The starting design is a 64-residue minibinder that lays two helices against a protein-tyrosine-phosphatase from Arcicella, at a site formed largely by loops.

Target sequence: MFSFFQKKRDKNNPLFSNIHTDVHSHLIPGVDDGSPDMETSLQFLKALNNLGFKKIITTPHVMTDFYPNTSKDLIEKYNTLKERLVLENIDIDLQLGAEYFLDENFEHLIKNDDLLTFGDNHILIEMSFIEPYRELHQVLFNLISKGYKPILAHPERYPYFVNKLNKLDNIKDMGCAFQVNVLSLTNYYGKVVNKLAMQLFANNMVEFIGTDLHHNRHLSAIQNFPANMQKLVEKTKNLNNTL

Starting design: MSKKEKKKKKLIKRLERELKRIEKILKQLEESDDDDDDEEKDYMYDIARDHKATVEKKLKQLKK

Folding the sequences together gives this model.
């Protein structure tokens, strides 16, 4: 039992200090399937800071059928969370975006310029896991023509892109950046997701890396992120620190 | 009928259509036996089953 060969982690180099900024998480309390309450949100923010993140862009769901959050309501709850960070002396730069599900209401939000952006006018979007949004190309055109910089969340998690790298190339050719989930570099989401994530990195198709943190099981897996995958992330020319 | 009730009925109809589409996908995956070791098919099946459960839960809540 005492003779196990183990690699020791460098305690002076937190896992994600080179990335600096986490983009994509569900830390606004009680608004979606992420953090249920304020204390859990504070716990998650402390844990992300301990992993080396200095800036967090949290992106609650905006999804007509399941999470019909408004920009106003999200801003109010975000401000309450920020006040608690100050009171708790948690030294992290917390910013608010949203993860927009592509639906007819989202097209309405574009038209009205009612979008929570982050960084240099970036916006995070997602689609159904069952099938791509029929009007995806028109949505991307409309966003870009208005000066938004769309980011497609976790393209490696959509089954309809498995062995369809050319479809992902077409999306990038339209001007859409990709955000890959850090846990997709492990087996957390399974072997199929891991394989596509690795293909995206091998083909230089990844601009952003994010935790997509919702709950304690995600956090535990992120805290145990493998050292060899940390090296892969560090070698990637990601744009996280520009947010 | 109120605006709220109209919105709720529209949502139920959308979710019922979504449920039918998910069931069609599951049927197609069950009828496909081209490959015994199709990890892609298994992944799609797992996603569709999970989504079905989520839609069914929401429909049950709305119809209370």
């Amino acid at each position: 039992m005492f003779s196990f060969f183990q690699k020791k982690r460098d305690k002076n180099n937190p896992l994600f200090s080179n990335i600096h900024t986490d983009v994509h998480s569900h830390l606004i309390p009680g608004v979606d399937d992420g953090s249920p309450d304020m204390e859990t949100s504070l716990q998650f923010l402390k844990a992300l800071n301990n992993l080396g993140f200095k800036k967090i862009i949290t992106t609650p769901h905006v999804m007509t059928d399941f999470y019909p959050n408004t920009s106003k309501d999200l801003i109010e709850k975000y401000n309450t969370l920020k006040e608690r960070l100050v009171l708790e002396n948690i030294d992290i730069d917390l910013q608010l975006g949203a993860e927009y599900f592509l639906d007819e209401n989202f097209e309405h939000l574009i038209k009205n310029d009612d979008l929570l952006t982050f960084g240099d006018n970036h916006i995070l979007i997602e689609m159904s896991f069952i099938e791509p949004y029929r009007e995806l190309h028109q949505v991307l055109f409309n966003l870009i023509s208005k000066g938004y910089k769309p980011i497609l969340a976790h393209p490696e998690r959509y089954p309809y892109f498995v062995n369809k790298l050319n479809k992902l190339d077409n999306i990038k050719d339209m001007g859409c950046a990709f955000q890959v989930n850090v846990l997709s570099l492990t087996n957390y989401y399974g072997k199929v997701v891991n394989k596509l994530a690795m293909q995206l990195f091998a083909n230089n198709m990844v601009e952003f890396i994010g935790t997509d943190l919702h709950h304690n099981r995600h956090l535990s897996a992120i805290q145990n992120f493998p050292a060899n995958m940390q090296k892969l992330v560090e070698k990637t020319k990601n744009l996280n620190n520009t947010l | 009928m109120s605006k709220k009730e109209k919105k709720k009925k529209k949502l139920i109809k959308r979710l019922e259509r979504e449920l039918k589409r998910i069931e069609k996908i599951l049927k197609q995956l069950e009828e496909s036996d081209d490959d015994d070791d199709d990890e892609e098919k298994d992944y799609m099946y797992d996603i569709a089953r999970d989504h079905k459960a989520t839609v069914e839960k929401k429909l049950k809540q709305l119809k209370k």

On the binder's first helix, Leu11 and Leu15 rest against target Asp65 and Phe66, while Arg14 and Arg21 form salt bridges with target Asp65 and Glu131. On the second, Glu39 pairs with target Lys191, and Glu40 hydrogen-bonds to target Asn163. Binder Tyr43, Met44 and Ile47 gather around target Pro159, His51 meets target Ile130, and Thr54 and Lys58 lie against target Phe66. All structures and effects on binding described here are computed, not measured. Mutations are always in the binder, and each design is built on and compared with the current lead, initially the starting design.

## Design 1: Arg14Leu

Arg14Leu ranks far worse than the starting design. Leucine cannot reproduce the arginine's salt bridge with target Asp65, and no reliable binding arrangement emerges, suggesting that this charge pair helps anchor the first helix.

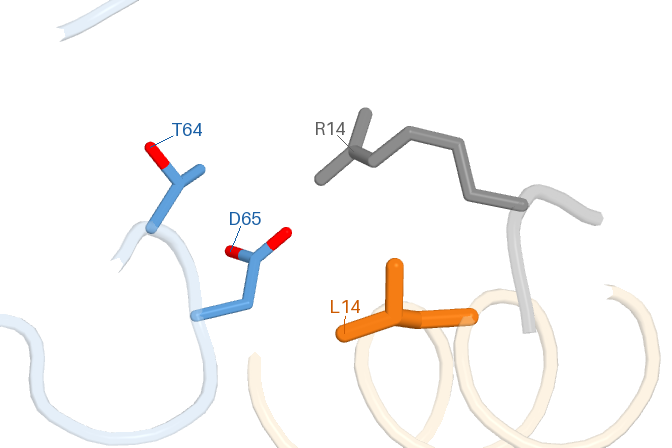
Arg14Leu beside target Thr64 and Asp65, with the old side chain gray, the new one orange and target residues blue. In every panel, a dashed line is a polar contact in that particular model; a bond that most other predictions lack is treated as absent in the text.

## Design 2: Glu39Lys

Glu39Lys is predicted to weaken binding greatly. The glutamate lies along target Lys191 and pairs with its charge, whereas the lysine only grazes target Val192. Turning an attraction into a likely repulsion probably explains the loss.

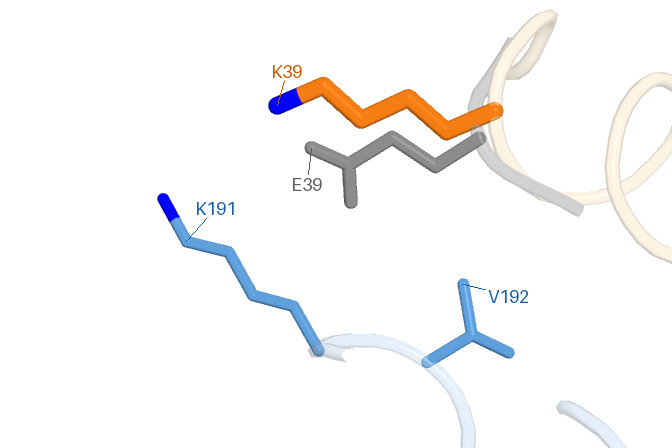
Glu39Lys with target Lys191 and Val192.

## Design 3: Ala48Tyr

With Ala48Tyr, the design ranks much worse. The alanine scarcely reaches target Ile130. Tyrosine presses against it, as binder Ile22 now does, but binder Met44 leaves target Pro159. The large ring may disturb how the neighbouring side chains sit.

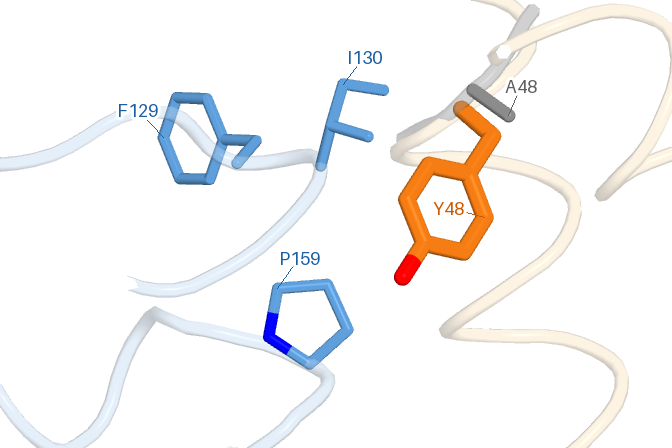
Ala48Tyr with target Phe129, Ile130 and Pro159.

## Design 4: Glu39Tyr and His51Ile

Together, Glu39Tyr and His51Ile rank far worse. The original residues provide the salt bridge to target Lys191 and packing against target Ile130. The mutant cannot be placed on the target with confidence, and the mutations' separate effects are unknown.

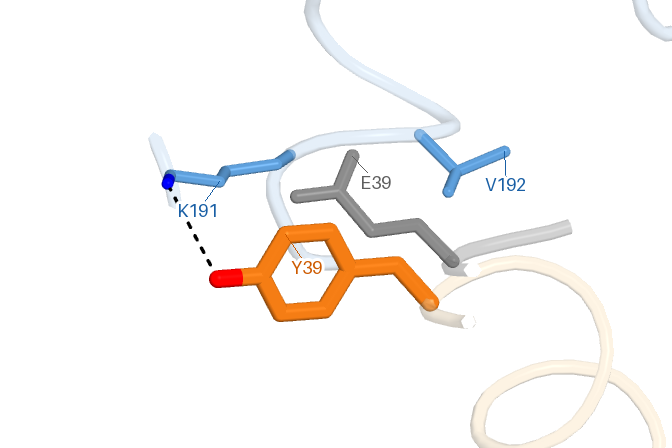
Glu39Tyr with target Lys191 and Val192.

## Design 5: Tyr43Trp

Tyr43Trp is predicted to weaken binding sharply. The tyrosine hydrogen-bonds to the backbone of target Arg157 while nestling against Pro159, Val192 and Val193. Tryptophan extends the packing to target Arg157, Tyr158 and Val162 but loses that bond. Binder Glu39 and Glu40 also lose their polar links to target Lys191 and Asn163. The extra surface apparently cannot replace a precise fit.

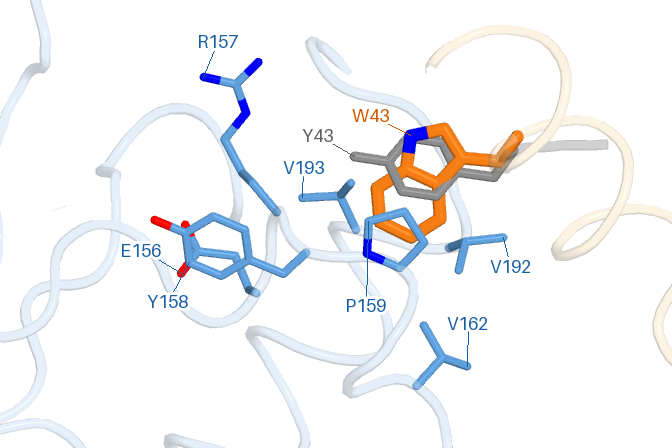
Tyr43Trp among target residues including Arg157, Pro159, Val192 and Val193.

## Design 6: Arg14Lys and Arg21Asn

The combination of Arg14Lys and Arg21Asn ranks worse. Lysine keeps the salt bridge to target Asp65, but the short, neutral asparagine hardly reaches target Glu131. That lost pairing is the likelier cause, although neither mutation is tested alone.

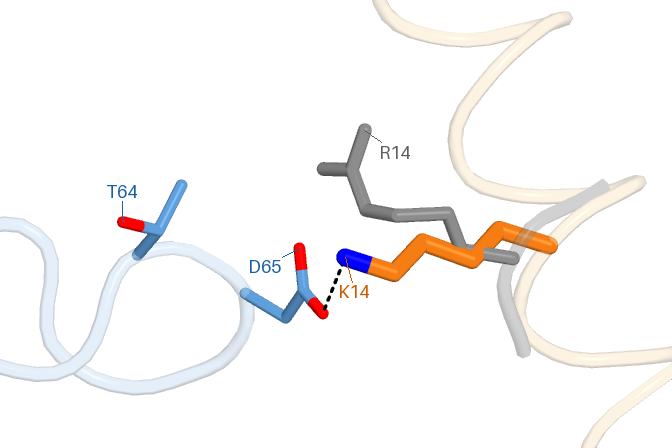
Arg14Lys with target Thr64 and Asp65.

## Design 7: Ile47Val

Ile47Val ranks better and becomes the current lead. Both residues pack against target Phe129 and Pro159, and binder Glu18 now approaches the similarly charged target Glu131. These contacts do not explain the gain, though a side chain one carbon smaller may settle more easily into this hydrophobic patch.

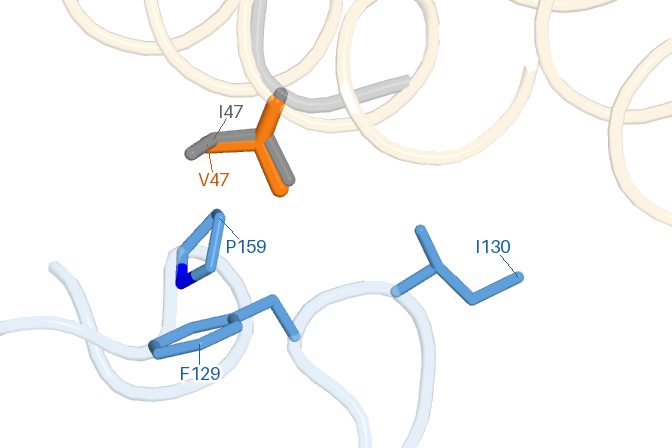
Ile47Val with target Phe129, Ile130 and Pro159.

## Design 8: Ala48Glu

A large predicted weakening of binding follows Ala48Glu. Where alanine lightly touches target Ile130, glutamate brings both length and charge, and the complex has no dependable modelled arrangement. Either property could be unwelcome beside this nonpolar residue.

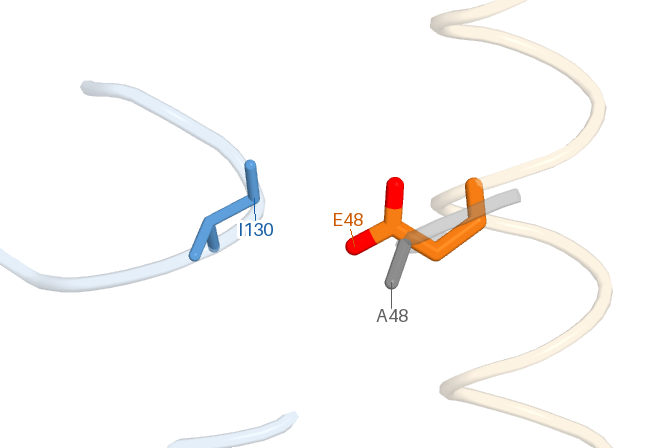
Ala48Glu with target Ile130.

## Design 9: Leu11Lys and Ile22Leu

Leu11Lys with Ile22Leu ranks worse than the current lead. Lys11 still lies against target Asp65 but gains no salt bridge. Leu22 makes fuller contact with target Ile130, while binder Ile25 loses its own and binder Glu18 moves away from target Glu131. The decline cannot be assigned to either mutation.

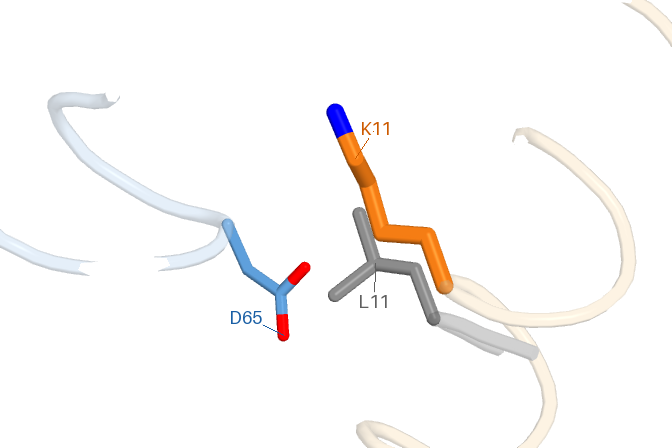
Leu11Lys with target Asp65.

## Design 10: Leu15Tyr

Leu15Tyr is predicted to weaken binding. Tyrosine keeps the contact with target Phe66, but the binder shifts. Its Arg14 gains packing against target Asp65 and Phe66, and its Arg21 against Ile130, while its His51 leaves Ile130 and its Glu40 loses the bond to Asn163. The ring seems too bulky for the original orientation.

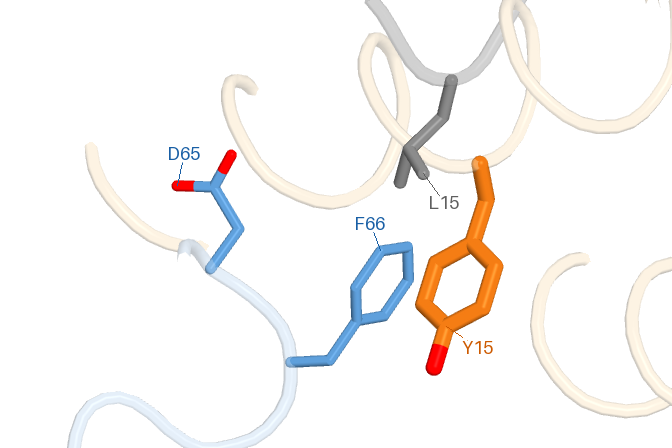
Leu15Tyr with target Asp65 and Phe66.

## Design 11: Glu40Leu and Thr54Met

Glu40Leu and Thr54Met together are predicted to strengthen binding, and both are carried forward. Leu40 gives up the hydrogen bond to target Asn163 but packs against Pro159 as well as Val162. Met54, like the threonine, rests on target Phe66. Binder Glu18 also withdraws from target Glu131, and binder Ile25 from Ile130. Both new side chains plausibly suit their nonpolar partners, but the credit cannot be divided.

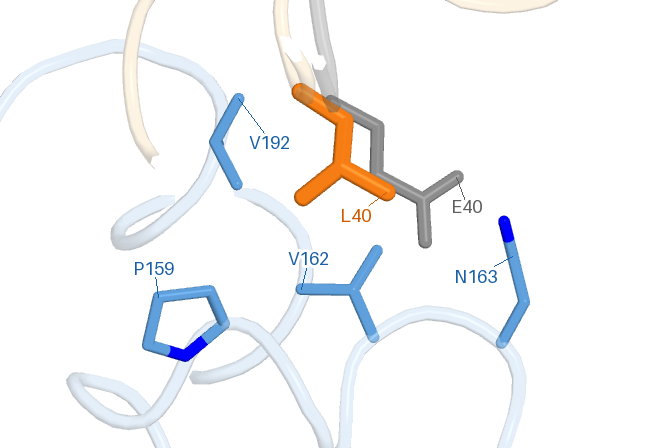
Glu40Leu with target Pro159, Val162, Asn163 and Val192.

## Design 12: Tyr43Trp and Ala48Trp

Pairing Tyr43Trp with Ala48Trp ranks far worse than the new lead. Trp43 again trades the bond to target Arg157 for wider packing, and Trp48 presses on target Ile130. Binder Val47 and Lys58 gain contacts, but binder Arg21 loses its salt bridge to target Glu131 and binder Met44 leaves target Pro159. The result echoes the earlier enlargements at both positions.

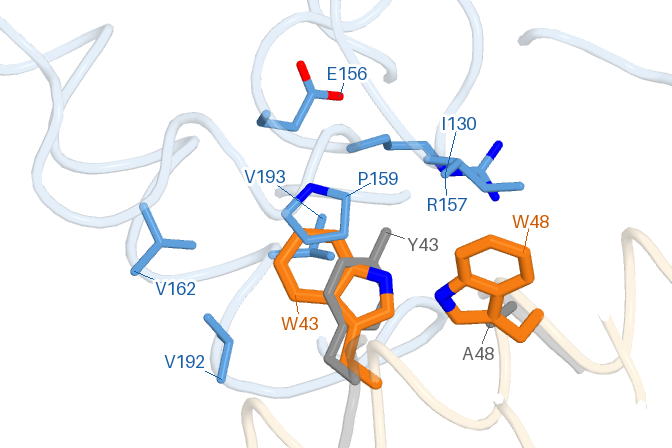
Tyr43Trp and Ala48Trp with target residues including Ile130, Arg157 and Pro159.

## Design 13: Val55Ile

Val55Ile ranks about level with the current lead and is not kept. Either side chain only brushes target Phe66, so the added carbon probably has little to act on. A new contact between binder Ile22 and target Ile130 brings no evident benefit.

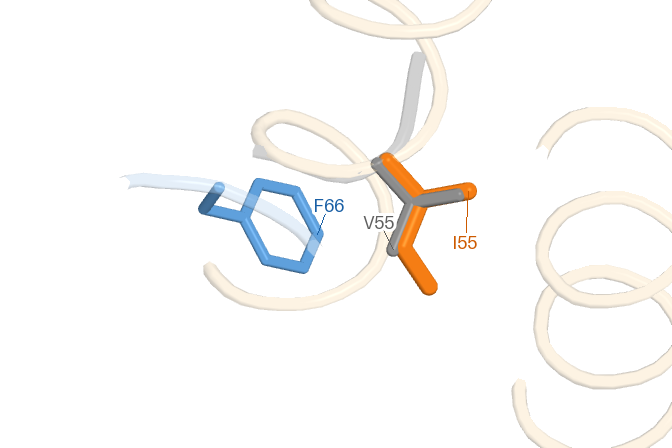
Val55Ile with target Phe66.

## Design 14: Arg21His and Lys63Arg

Arg21His with Lys63Arg leaves predicted binding essentially unchanged, and the current lead stands. Histidine replaces the salt bridge to target Glu131 with a hydrogen bond. Neither lysine nor arginine at binder position 63 engages the target consistently.

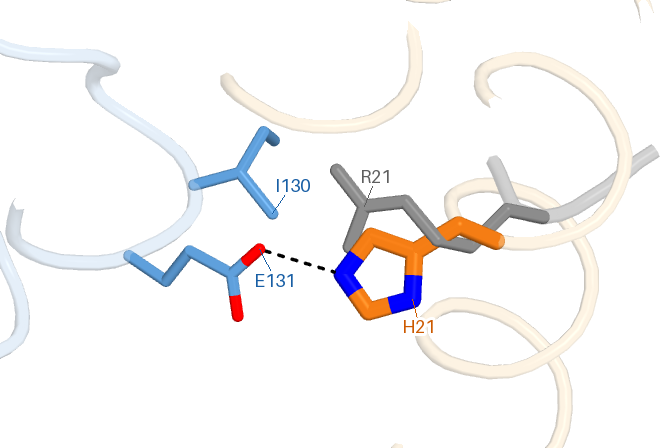
Arg21His with target Ile130 and Glu131.

## Design 15: Ala48Ser

Ala48Ser ranks much the same as the current lead and is not adopted. Serine, like alanine, just skims target Ile130. Set against the results for tyrosine and glutamate, this suggests that a little polarity is acceptable provided the side chain stays small.

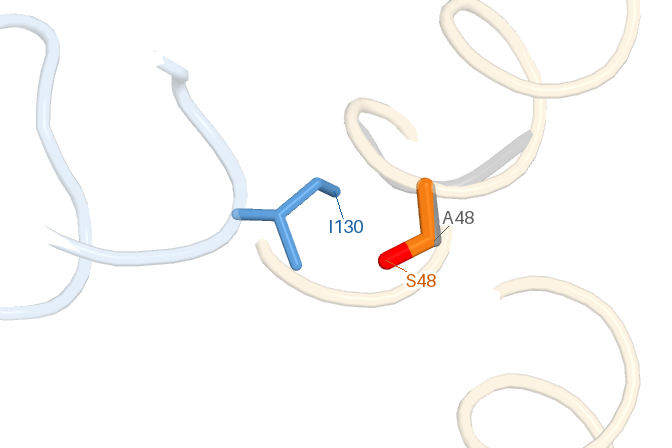
Ala48Ser with target Ile130.

## Design 16: Arg21His

On its own, Arg21His makes no appreciable difference to the ranking, so arginine stays. A hydrogen bond to target Glu131 again replaces the salt bridge. This position appears to manage without a full positive charge if it keeps a polar link.

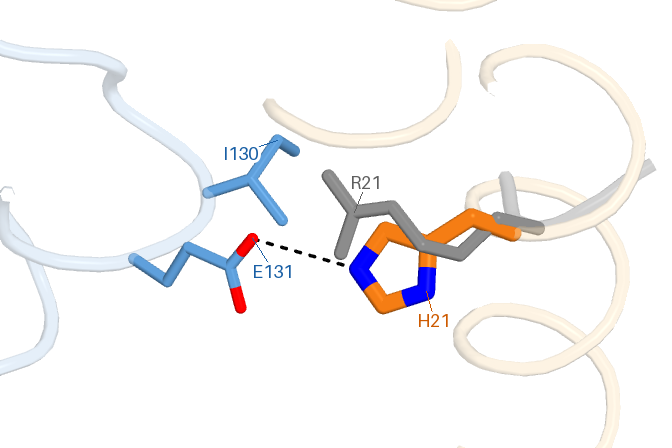
Arg21His with target Ile130 and Glu131.

## What the predictions favor

The best design is that of Design 11, carrying Glu40Leu, Ile47Val and Thr54Met. It ranks far better than the starting design, and its interface is predicted with confidence.

Final design: MSKKEKKKKKLIKRLERELKRIEKILKQLEESDDDDDDELKDYMYDVARDHKAMVEKKLKQLKK

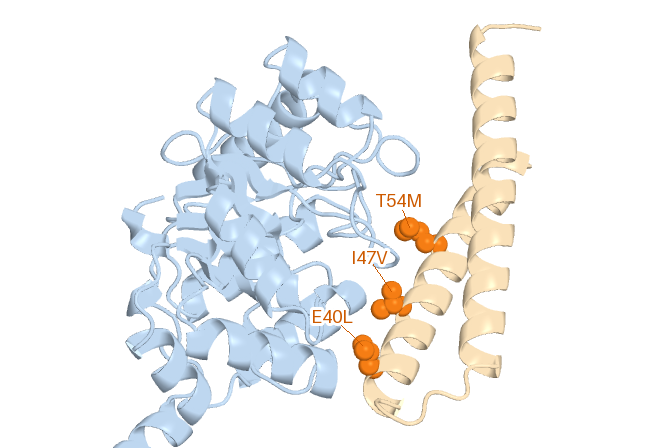
The final complex, with the target pale blue, the binder pale orange and the side chains that differ from the start as orange spheres.

The predictions favor a hydrophobic cluster around target Pro159, built from binder Leu40, Tyr43, Met44 and Val47. Tyrosine at 43 combines packing with a hydrogen bond to the backbone of target Arg157, and valine is preferred to isoleucine at 47. Binder Leu15, Met54 and Lys58 cover target Phe66, and binder His51 meets target Ile130. The support for Leu40 and Met54 is joint.

Among polar contacts, they favor a positive side chain at binder position 14 for target Asp65, and arginine or histidine at 21 for target Glu131. Glutamate at 39 is worth retaining, although its salt bridge to target Lys191 is not among the final design's main contacts.

They disfavor leucine at 14, lysine at 39 and, above all, misplaced bulk: tyrosine at 15, tryptophan at 43, or any tested residue larger than serine at 48. On this target, preserving the fit of the helices appears to matter more than adding contacts.